# Substitutions in a minibinder against a putative pre-16S rRNA nuclease

The target was a putative pre-16S rRNA nuclease from Bacteria candidate phyla.

Target sequence: MRILGIDLGKKRIGIALGDTENKLVVGLPTLINDHAIIAELEAIISREQIKKLIIGLPRTMSGQVGKQASYTRKWGDMAMRNLQIDIEYVDERLSSKMARDSLAALGKALKKEDIDQAAAVFILQGYFDSLKN

Starting minibinder: HLERAKRFLKIARKVLRTKDPNGLKDFKRALAFVKSVDEDTYQVALRAFNDGNSIAFYLFFQRFLKSRQ

Here is the predicted structure of the unmutated complex.
Amino acid sequence: MRILGIDLGKKRIGIALGDTENKLVVGLPTLINDHAIIAELEAIISREQIKKLIIGLPRTMSGQVGKQASYTRKWGDMAMRNLQIDIEYVDERLSSKMARDSLAALGKALKKEDIDQAAAVFILQGYFDSLKN
Amino acid sequence: HLERAKRFLKIARKVLRTKDPNGLKDFKRALAFVKSVDEDTYQVALRAFNDGNSIAFYLFFQRFLKSRQ
Repeated sequence: MRILGIDLGKKRIGIALGDTENKLVVGLPTLINDHAIIAELEAIISREQIKKLIIGLPRTMSGQVGKQASYTRKWGDMAMRNLQIDIEYVDERLSSKMARDSLAALGKALKKEDIDQAAAVFILQGYFDSLKN
Repeated sequence: HLERAKRFLKIARKVLRTKDPNGLKDFKRALAFVKSVDEDTYQVALRAFNDGNSIAFYLFFQRFLKSRQ
């Protein structure tokens, strides 16, 4: 089963492709979060035969569910309705740190979109790691 | 094999920094190495390469190297 990992931001959406059979993950080009986002996601879902979205749910270090988590759930509900696709939220506090750490050697070549893509990769990888048992 | 994988990661990082077109040969050699280890892993790495997504290829290979330690 093919799935799509999502690092949701207000300006950009990092995405990664995964396969539940082999648990391998590959990043995809980061999307712009604008009025065309549903159409772009629909095209990717159709092309890749995506069956489910895995969306990172941000929390504070205190575990508080704040404005960003509320925005994420609202966005996910809108996406589920418009794309007619199953959605699962995963707790992910470290994906951006892991993304920056993994790409640190690239220095000045590193773009914000690259960090977003890497975060989506780590969201999916964390999801697959939680399924090992 | 670990030293060979480390060399390819260094080359991939240089290619990404400089946009060096000769680095595509080195990415192809990295793909051949991955294929010798695992076919499923090779197909995923090949996809990143064919998509022209150098960041995806770098991340995938970096994680591949880590899993072999």

Nothing here was measured: the structures and the binding outcomes are all computed predictions.

## Mutant 1: R13→E + R68→L

Binder R13, in helix 1, lay against target A105 and L106, while binder R68, in helix 4, had no lasting contact with the target. With glutamate and leucine in their places, the mutant was predicted to bind more weakly. It could not be placed reliably on the target, so its contacts offered no explanation. The starting sequence remained the working design, the best so far and the basis for the next mutant.

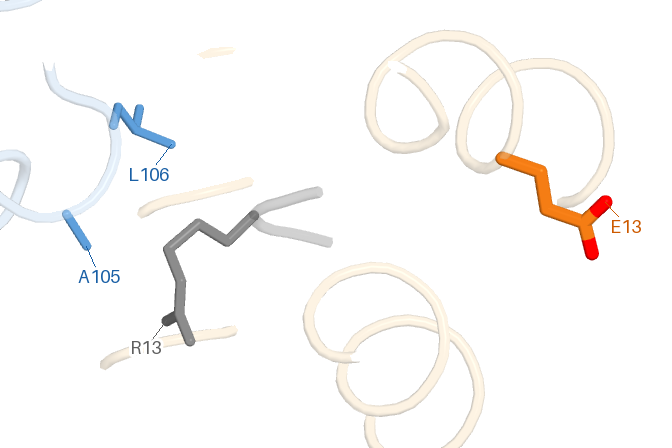
R13→E overlaid on the working design's pose, with the old side chain in gray, the new one in orange and target A105 and L106 in blue. Throughout, dashed lines are the polar contacts of just the one model drawn; the text counts only contacts that most of the models share.

## Mutant 2: A56→S

In binder helix 4, A56 rested on G27 in a target strand. Serine there was predicted to make the design bind more weakly, and was not kept. No dependable bound structure emerged. A hydroxyl is costly to bury without a well-placed partner, which may have been lacking in this sequence.

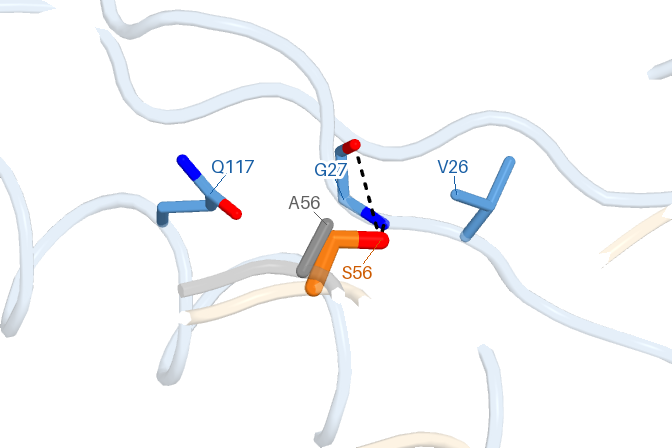
A56→S beside target V26, G27 and Q117.

## Mutant 3: R13→E

This substitution alone reversed the charge of the binder residue lying against target A105 and L106. The mutant was predicted to bind more weakly and was dropped. Its binding geometry was uncertain, leaving the cause open, but R13→E was evidently unfavorable in the starting sequence even without R68→L.

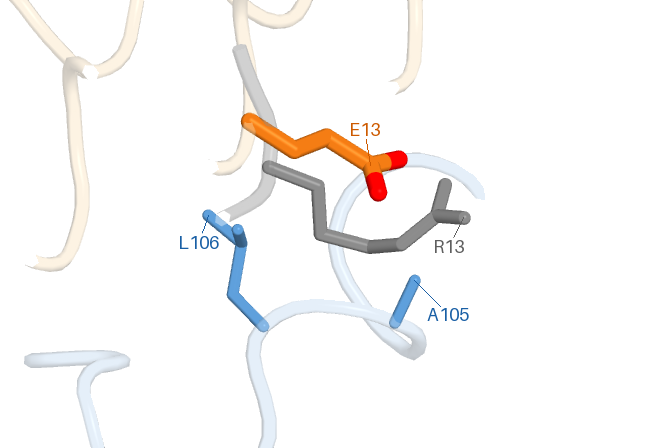
R13→E superimposed on the working design's pose, near target A105 and L106.

## Mutant 4: R13→A + D40→G + I55→R

Binder R13 touched target A105 and L106, D40 in helix 3 grazed target N22 and L24, and I55 in helix 4 pressed against target D114 and Q117. Predicted to bind more weakly, the triple mutant was set aside. It had no trustworthy placement. Alanine offers less packing surface, glycine tends to loosen helices, and arginine puts charge where a hydrocarbon had been, so any of these might have contributed.

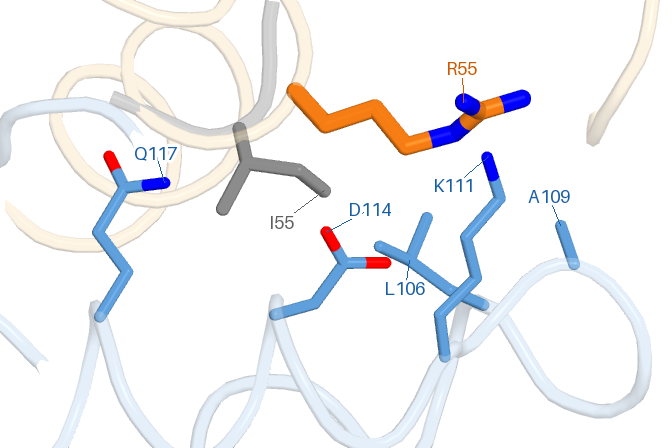
I55→R laid onto the working design's pose, among target L106, A109, K111, D114 and Q117.

## Mutant 5: R17→V + R47→F + I55→R

Binder R17, in helix 1, brushed target A105 and L106, and binder I55 met target D114 and Q117. The binder's R47, in helix 3, formed a salt bridge with target E48 while sitting near the target's positively charged R2 and R47. The combination was predicted to bind more weakly and was discarded. Its contacts could not be established. Phenylalanine would relieve charge repulsion but also forfeit the salt bridge, and I55→R, shared with the previous mutant, was another possible cause.

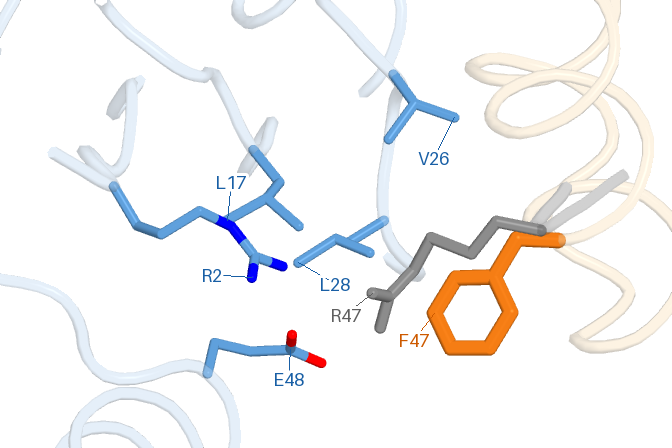
Binder R47→F overlaid on the working design's pose, with target R2, L17, V26, L28 and E48.

## Mutant 6: R17→E + I55→V

Glutamate replaced binder R17 at the fringe of target A105 and L106, and valine shortened binder I55 beside target D114 and Q117. The prediction was that this pair would bind more weakly, so the working design stood. The bound arrangement was unresolved. Trimming a carbon from position 55 may have loosened its packing, although that could not be separated from the charge reversal.

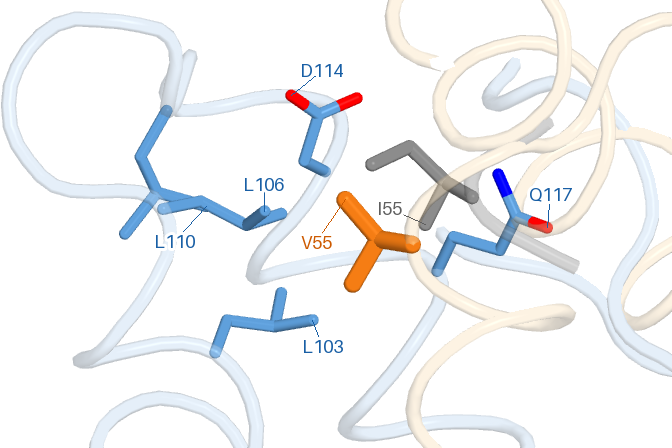
I55→V superimposed on the working design's pose, with target L103, L106, L110, D114 and Q117.

## Mutant 7: F60→V

Binder F60, in helix 4, made only glancing contact with target V25. The valine mutant was predicted to bind more weakly and went no further. It yielded no reliable complex, and so slight an original contact did not explain the loss.

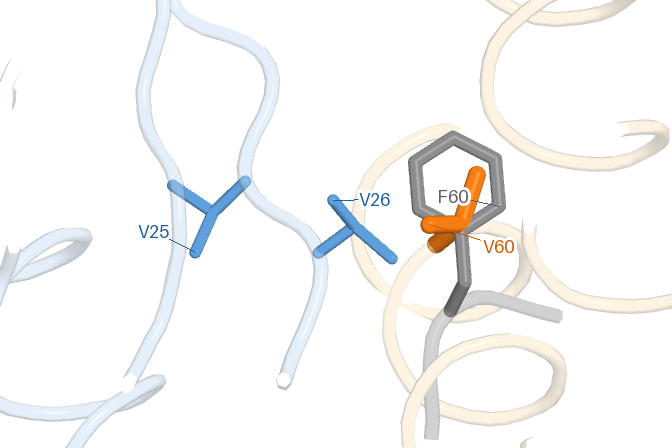
F60→V next to target V25 and V26.

## Mutant 8: R13→E + L16→I + A56→S

In binder helix 1, R13 lay against target A105 and L106, and L16 also touched L106. Binder A56 sat on target G27. With all three substituted, the mutant was predicted to bind more tightly and became the working design.

E13 and I16 preserved their predecessors' packing, and S56 stayed on target G27 while adding a hydrogen bond to its backbone. Binder N53 gave up its own bond to that backbone, and binder I55 lost its packing on target Q117. Serine thus appeared to take over as the polar partner of the target strand.

R13→E and A56→S had each been unfavorable alone, so the effects depended on context. L16→I may have adjusted the fit, or the other two may have compensated for each other; no mutant distinguished these possibilities.

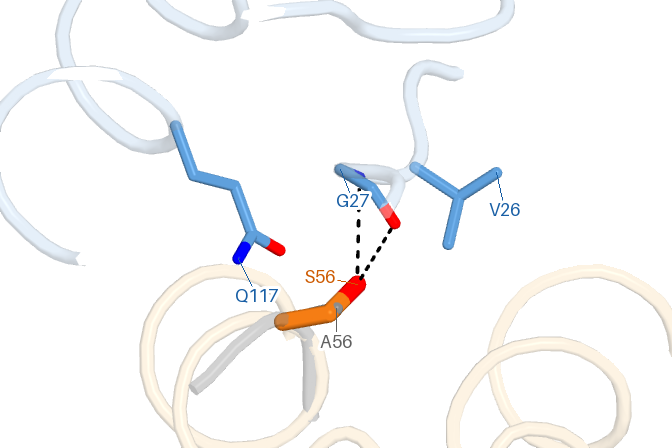
A56→S with target V26, G27 and Q117.

## Mutant 9: S56→T

Binder S56 nestled against target G27 and hydrogen-bonded to its backbone. Threonine retains the hydroxyl and adds a methyl group. This mutant was predicted to bind more weakly, and serine stayed. No clear binding mode was found, but a branched side chain plausibly needed more room than was available so close to the target backbone.

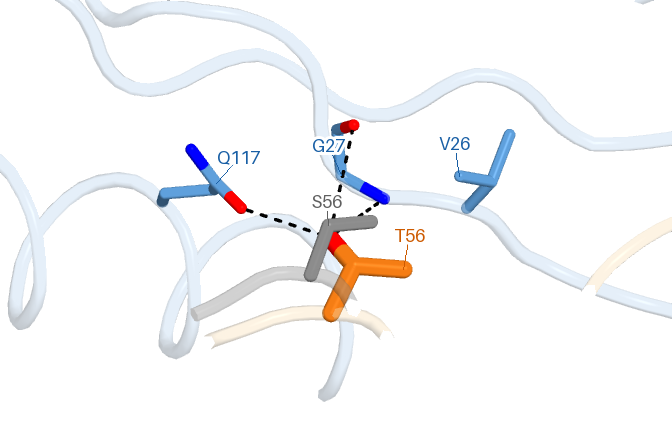
S56→T facing target V26, G27 and Q117.

## Mutant 10: R68→L

Binder R68, near the end of helix 4, had no persistent partner on the target. With leucine there, the design was predicted to bind far more tightly, and the substitution was carried forward.

L68 had no regular target contact either. Elsewhere, binder S56 gained a backbone hydrogen bond to target Q117, and binder R47 no longer sat close to target R47. Less favorably, binder D51 approached the like-charged target E48, and binder V44 lost its packing on target V26. These mixed shifts did not explain so large a gain. Leucine may have acted indirectly by steadying helix 4, although it had not rescued R13→E in the first mutant.

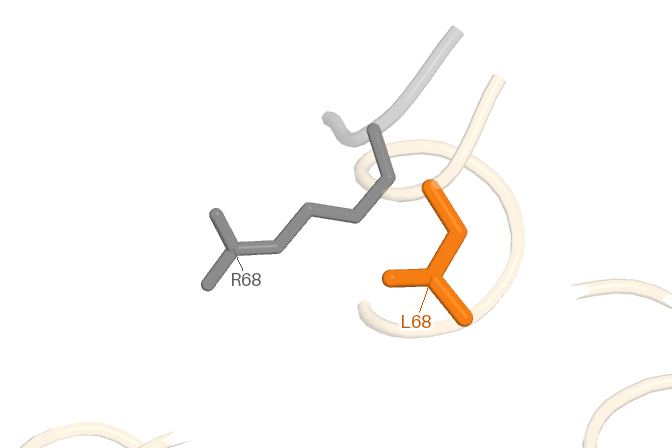
R68→L, with no target residue near enough to be drawn.

## Mutant 11: I55→M + S56→N + L59→V

All three positions lay in binder helix 4. I55 touched target D114, S56 hydrogen-bonded with target G27 and Q117, and L59 fitted against target L103 and A118. The mutant was predicted to bind far more weakly and was rejected. Its position on the target could not be determined. Asparagine may have been too large beside G27, valine too short for the hydrophobic patch, or methionine the wrong shape, but their shares of the loss were unknown.

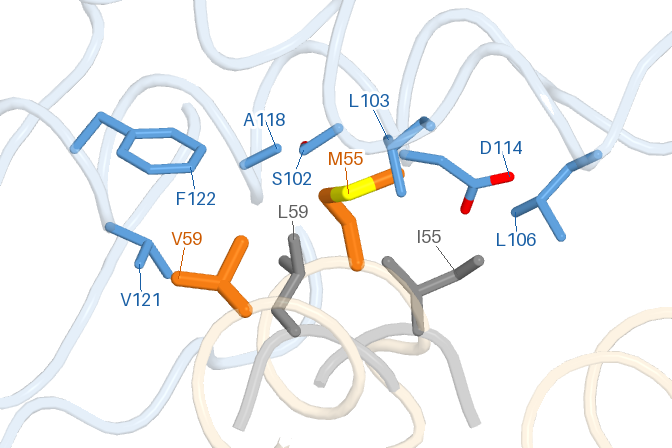
L59→V and I55→M laid onto the working design's pose, with target S102, L103, L106, D114, A118, V121 and F122.

## Mutant 12: A12→L

Binder A12, in helix 1, did not consistently touch the target. The leucine version was predicted to bind more tightly and took over as the working design. L12 likewise stayed off the interface, and binder R47 lost packing against target V26, so the contacts did not account for the gain. The larger hydrophobic side chain may have improved packing within the binder.

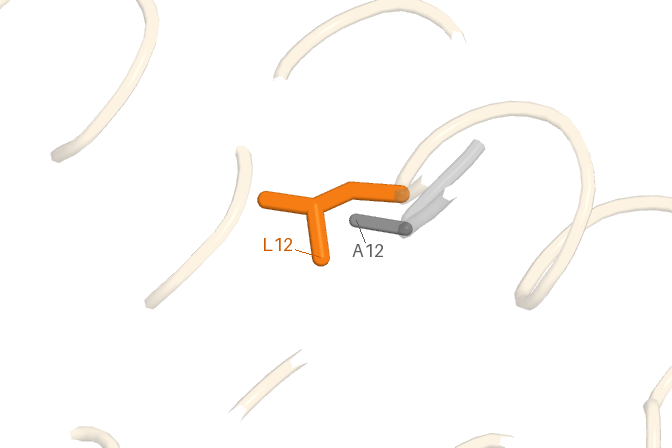
A12→L, with no target residue within drawing range.

## Mutant 13: F60→V + R63→Y

In helix 4 of the working design, F60 skimmed target L24 and V25, and R63 leaned on target Q125. The double mutant was predicted to bind more tightly, and both substitutions were kept.

Y63 packed against target L24, while V60 only grazed target V25 and V26. Binder V44 and R47 regained packing on target V26, as did binder E13 on target L106. An aromatic ring suits a leucine surface, and the smaller residue at 60 may have let its neighbors settle closer. Since F60→V alone had been unfavorable in the starting sequence, any benefit from it presumably depended on Y63 or the intervening substitutions.

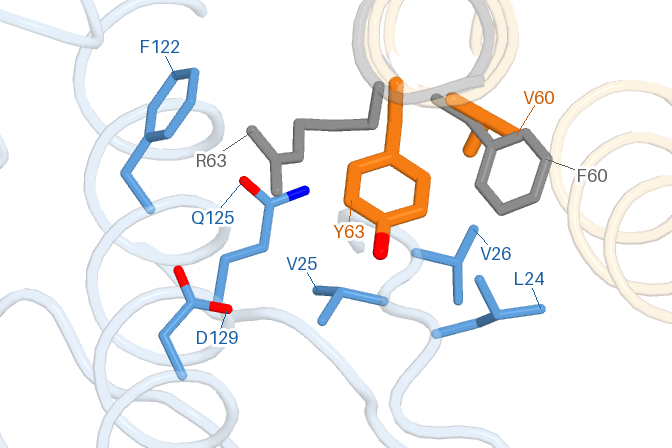
R63→Y and F60→V with target L24, V25, V26, F122, Q125 and D129.

## Mutant 14: K19→A

K19 sat in a binder loop without a stable target contact. The alanine mutant was predicted to bind about as tightly as the working design, which kept its lysine. A19 found no partner either, suggesting that this side chain contributed little to the interface.

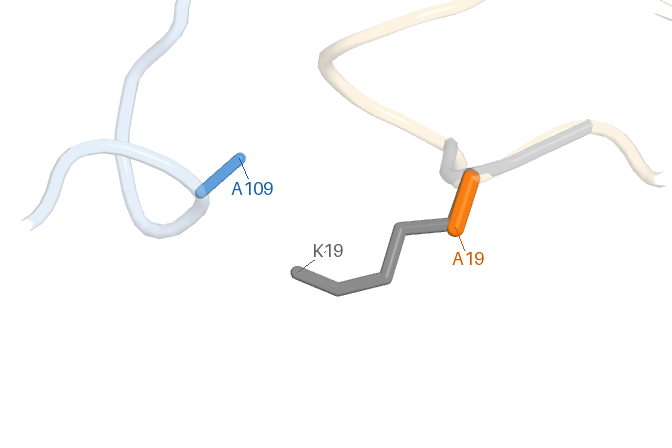
K19→A near target A109.

## Mutant 15: R47→K

Binder R47 lay on target V26 and formed a salt bridge with target E48, close to the target's R2 and R47. With lysine, predicted binding was essentially unchanged, and arginine was retained. K47 kept the salt bridge and the V26 contact, added packing on target L17, and avoided the nearby positive charges. Either side chain apparently supplied what the site needed: a hydrocarbon stem with a positive tip.

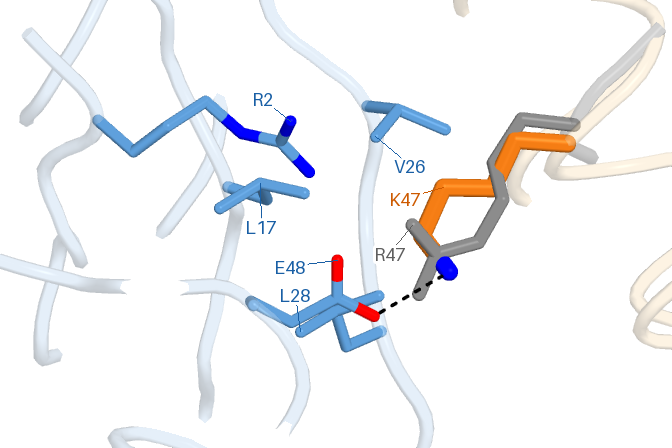
Binder R47→K among target R2, L17, V26, L28 and E48.

## Mutant 16: V44→P

Binder V44, in helix 3, covered target L24 and V26. The proline mutant was predicted to bind about equally well and was not adopted. P44 touched the same residues. Proline often disrupts helices, but here its compact nonpolar ring seemed an adequate stand-in for valine.

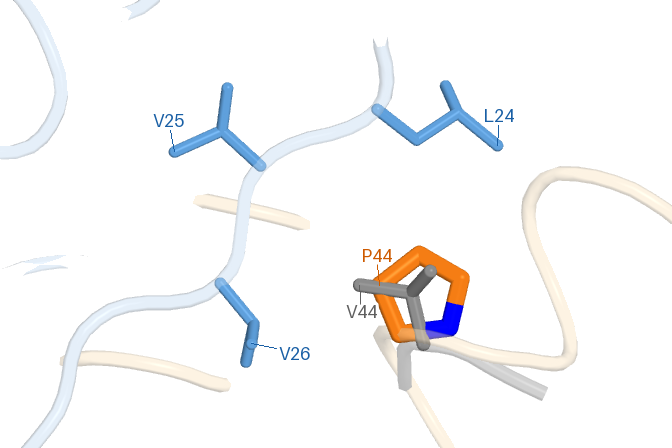
V44→P beside target L24, V25 and V26.

## Mutant 17: E13→V + V60→Y

Binder E13 rested against target A105 and L106, and binder V60 lightly touched target V25 and V26. This pair was predicted to bind far more weakly, leaving the working design unchanged.

V13 preserved the packing on A105 and L106, but Y60 made no sustained target contact. Binder V44 lost its packing on target V26, binder I55 lost its packing on target L103, and binder D51 came near the like charge of target E48. A bulky ring at 60 may have shifted the interface, although a cost from valine, which favors helices less than glutamate does, could not be excluded.

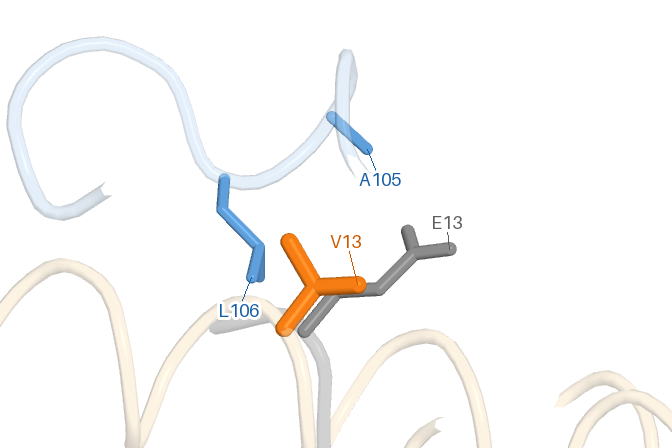
E13→V against target A105 and L106.

## The resulting design

Mutant 13 was the best overall and was predicted to bind far more tightly than the starting minibinder, with a confidently modelled interface. It carried A12→L + R13→E + L16→I + A56→S + F60→V + R63→Y + R68→L.

Final sequence: HLERAKRFLKILEKVIRTKDPNGLKDFKRALAFVKSVDEDTYQVALRAFNDGNSISFYLVFQYFLKSLQ

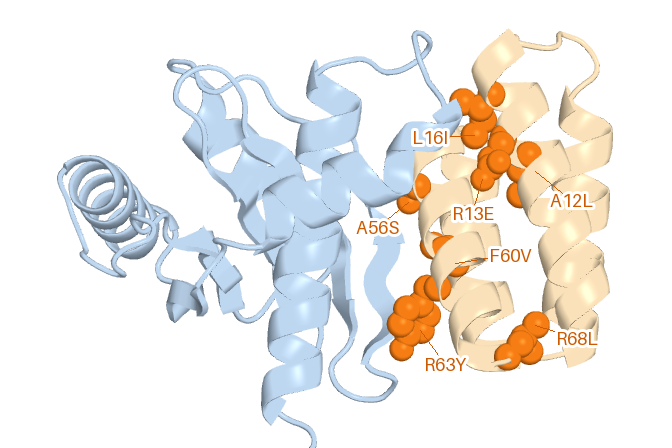
The whole final complex, with the target in pale blue, the binder in pale orange and the side chains that differ from the start as orange spheres.

## What this target wants from a binder

The predictions favored an interface carried mainly by binder helix 4. Its hydrophobic I55, Y58 and L59 together covered target L103, L106, A118 and V121, while binder N53 and Q62 hydrogen-bonded to target Q117 and S102, respectively. From helix 1, E13, I16 and R17 added packing around target A105 and L106, with R17 also bonding to the A105 backbone.

Along the target strand, the favored residues were a small serine at binder position 56 for the backbone of target G27, a compact nonpolar residue at 44 for target L24 and V26, and tyrosine at 63 paired with valine at 60. Binder position 47 accepted arginine or lysine opposite target E48. Away from the interface, leucines at 12 and 68 improved predicted binding.

The predictions argued against enlarging binder S56 and, less directly because several substitutions came together, against replacing I55, shortening L59, removing the positive charge at 47 or returning a large ring to position 60. They favored keeping E13, I16 and S56 as a set, since E13 and S56 each weakened predicted binding when introduced alone.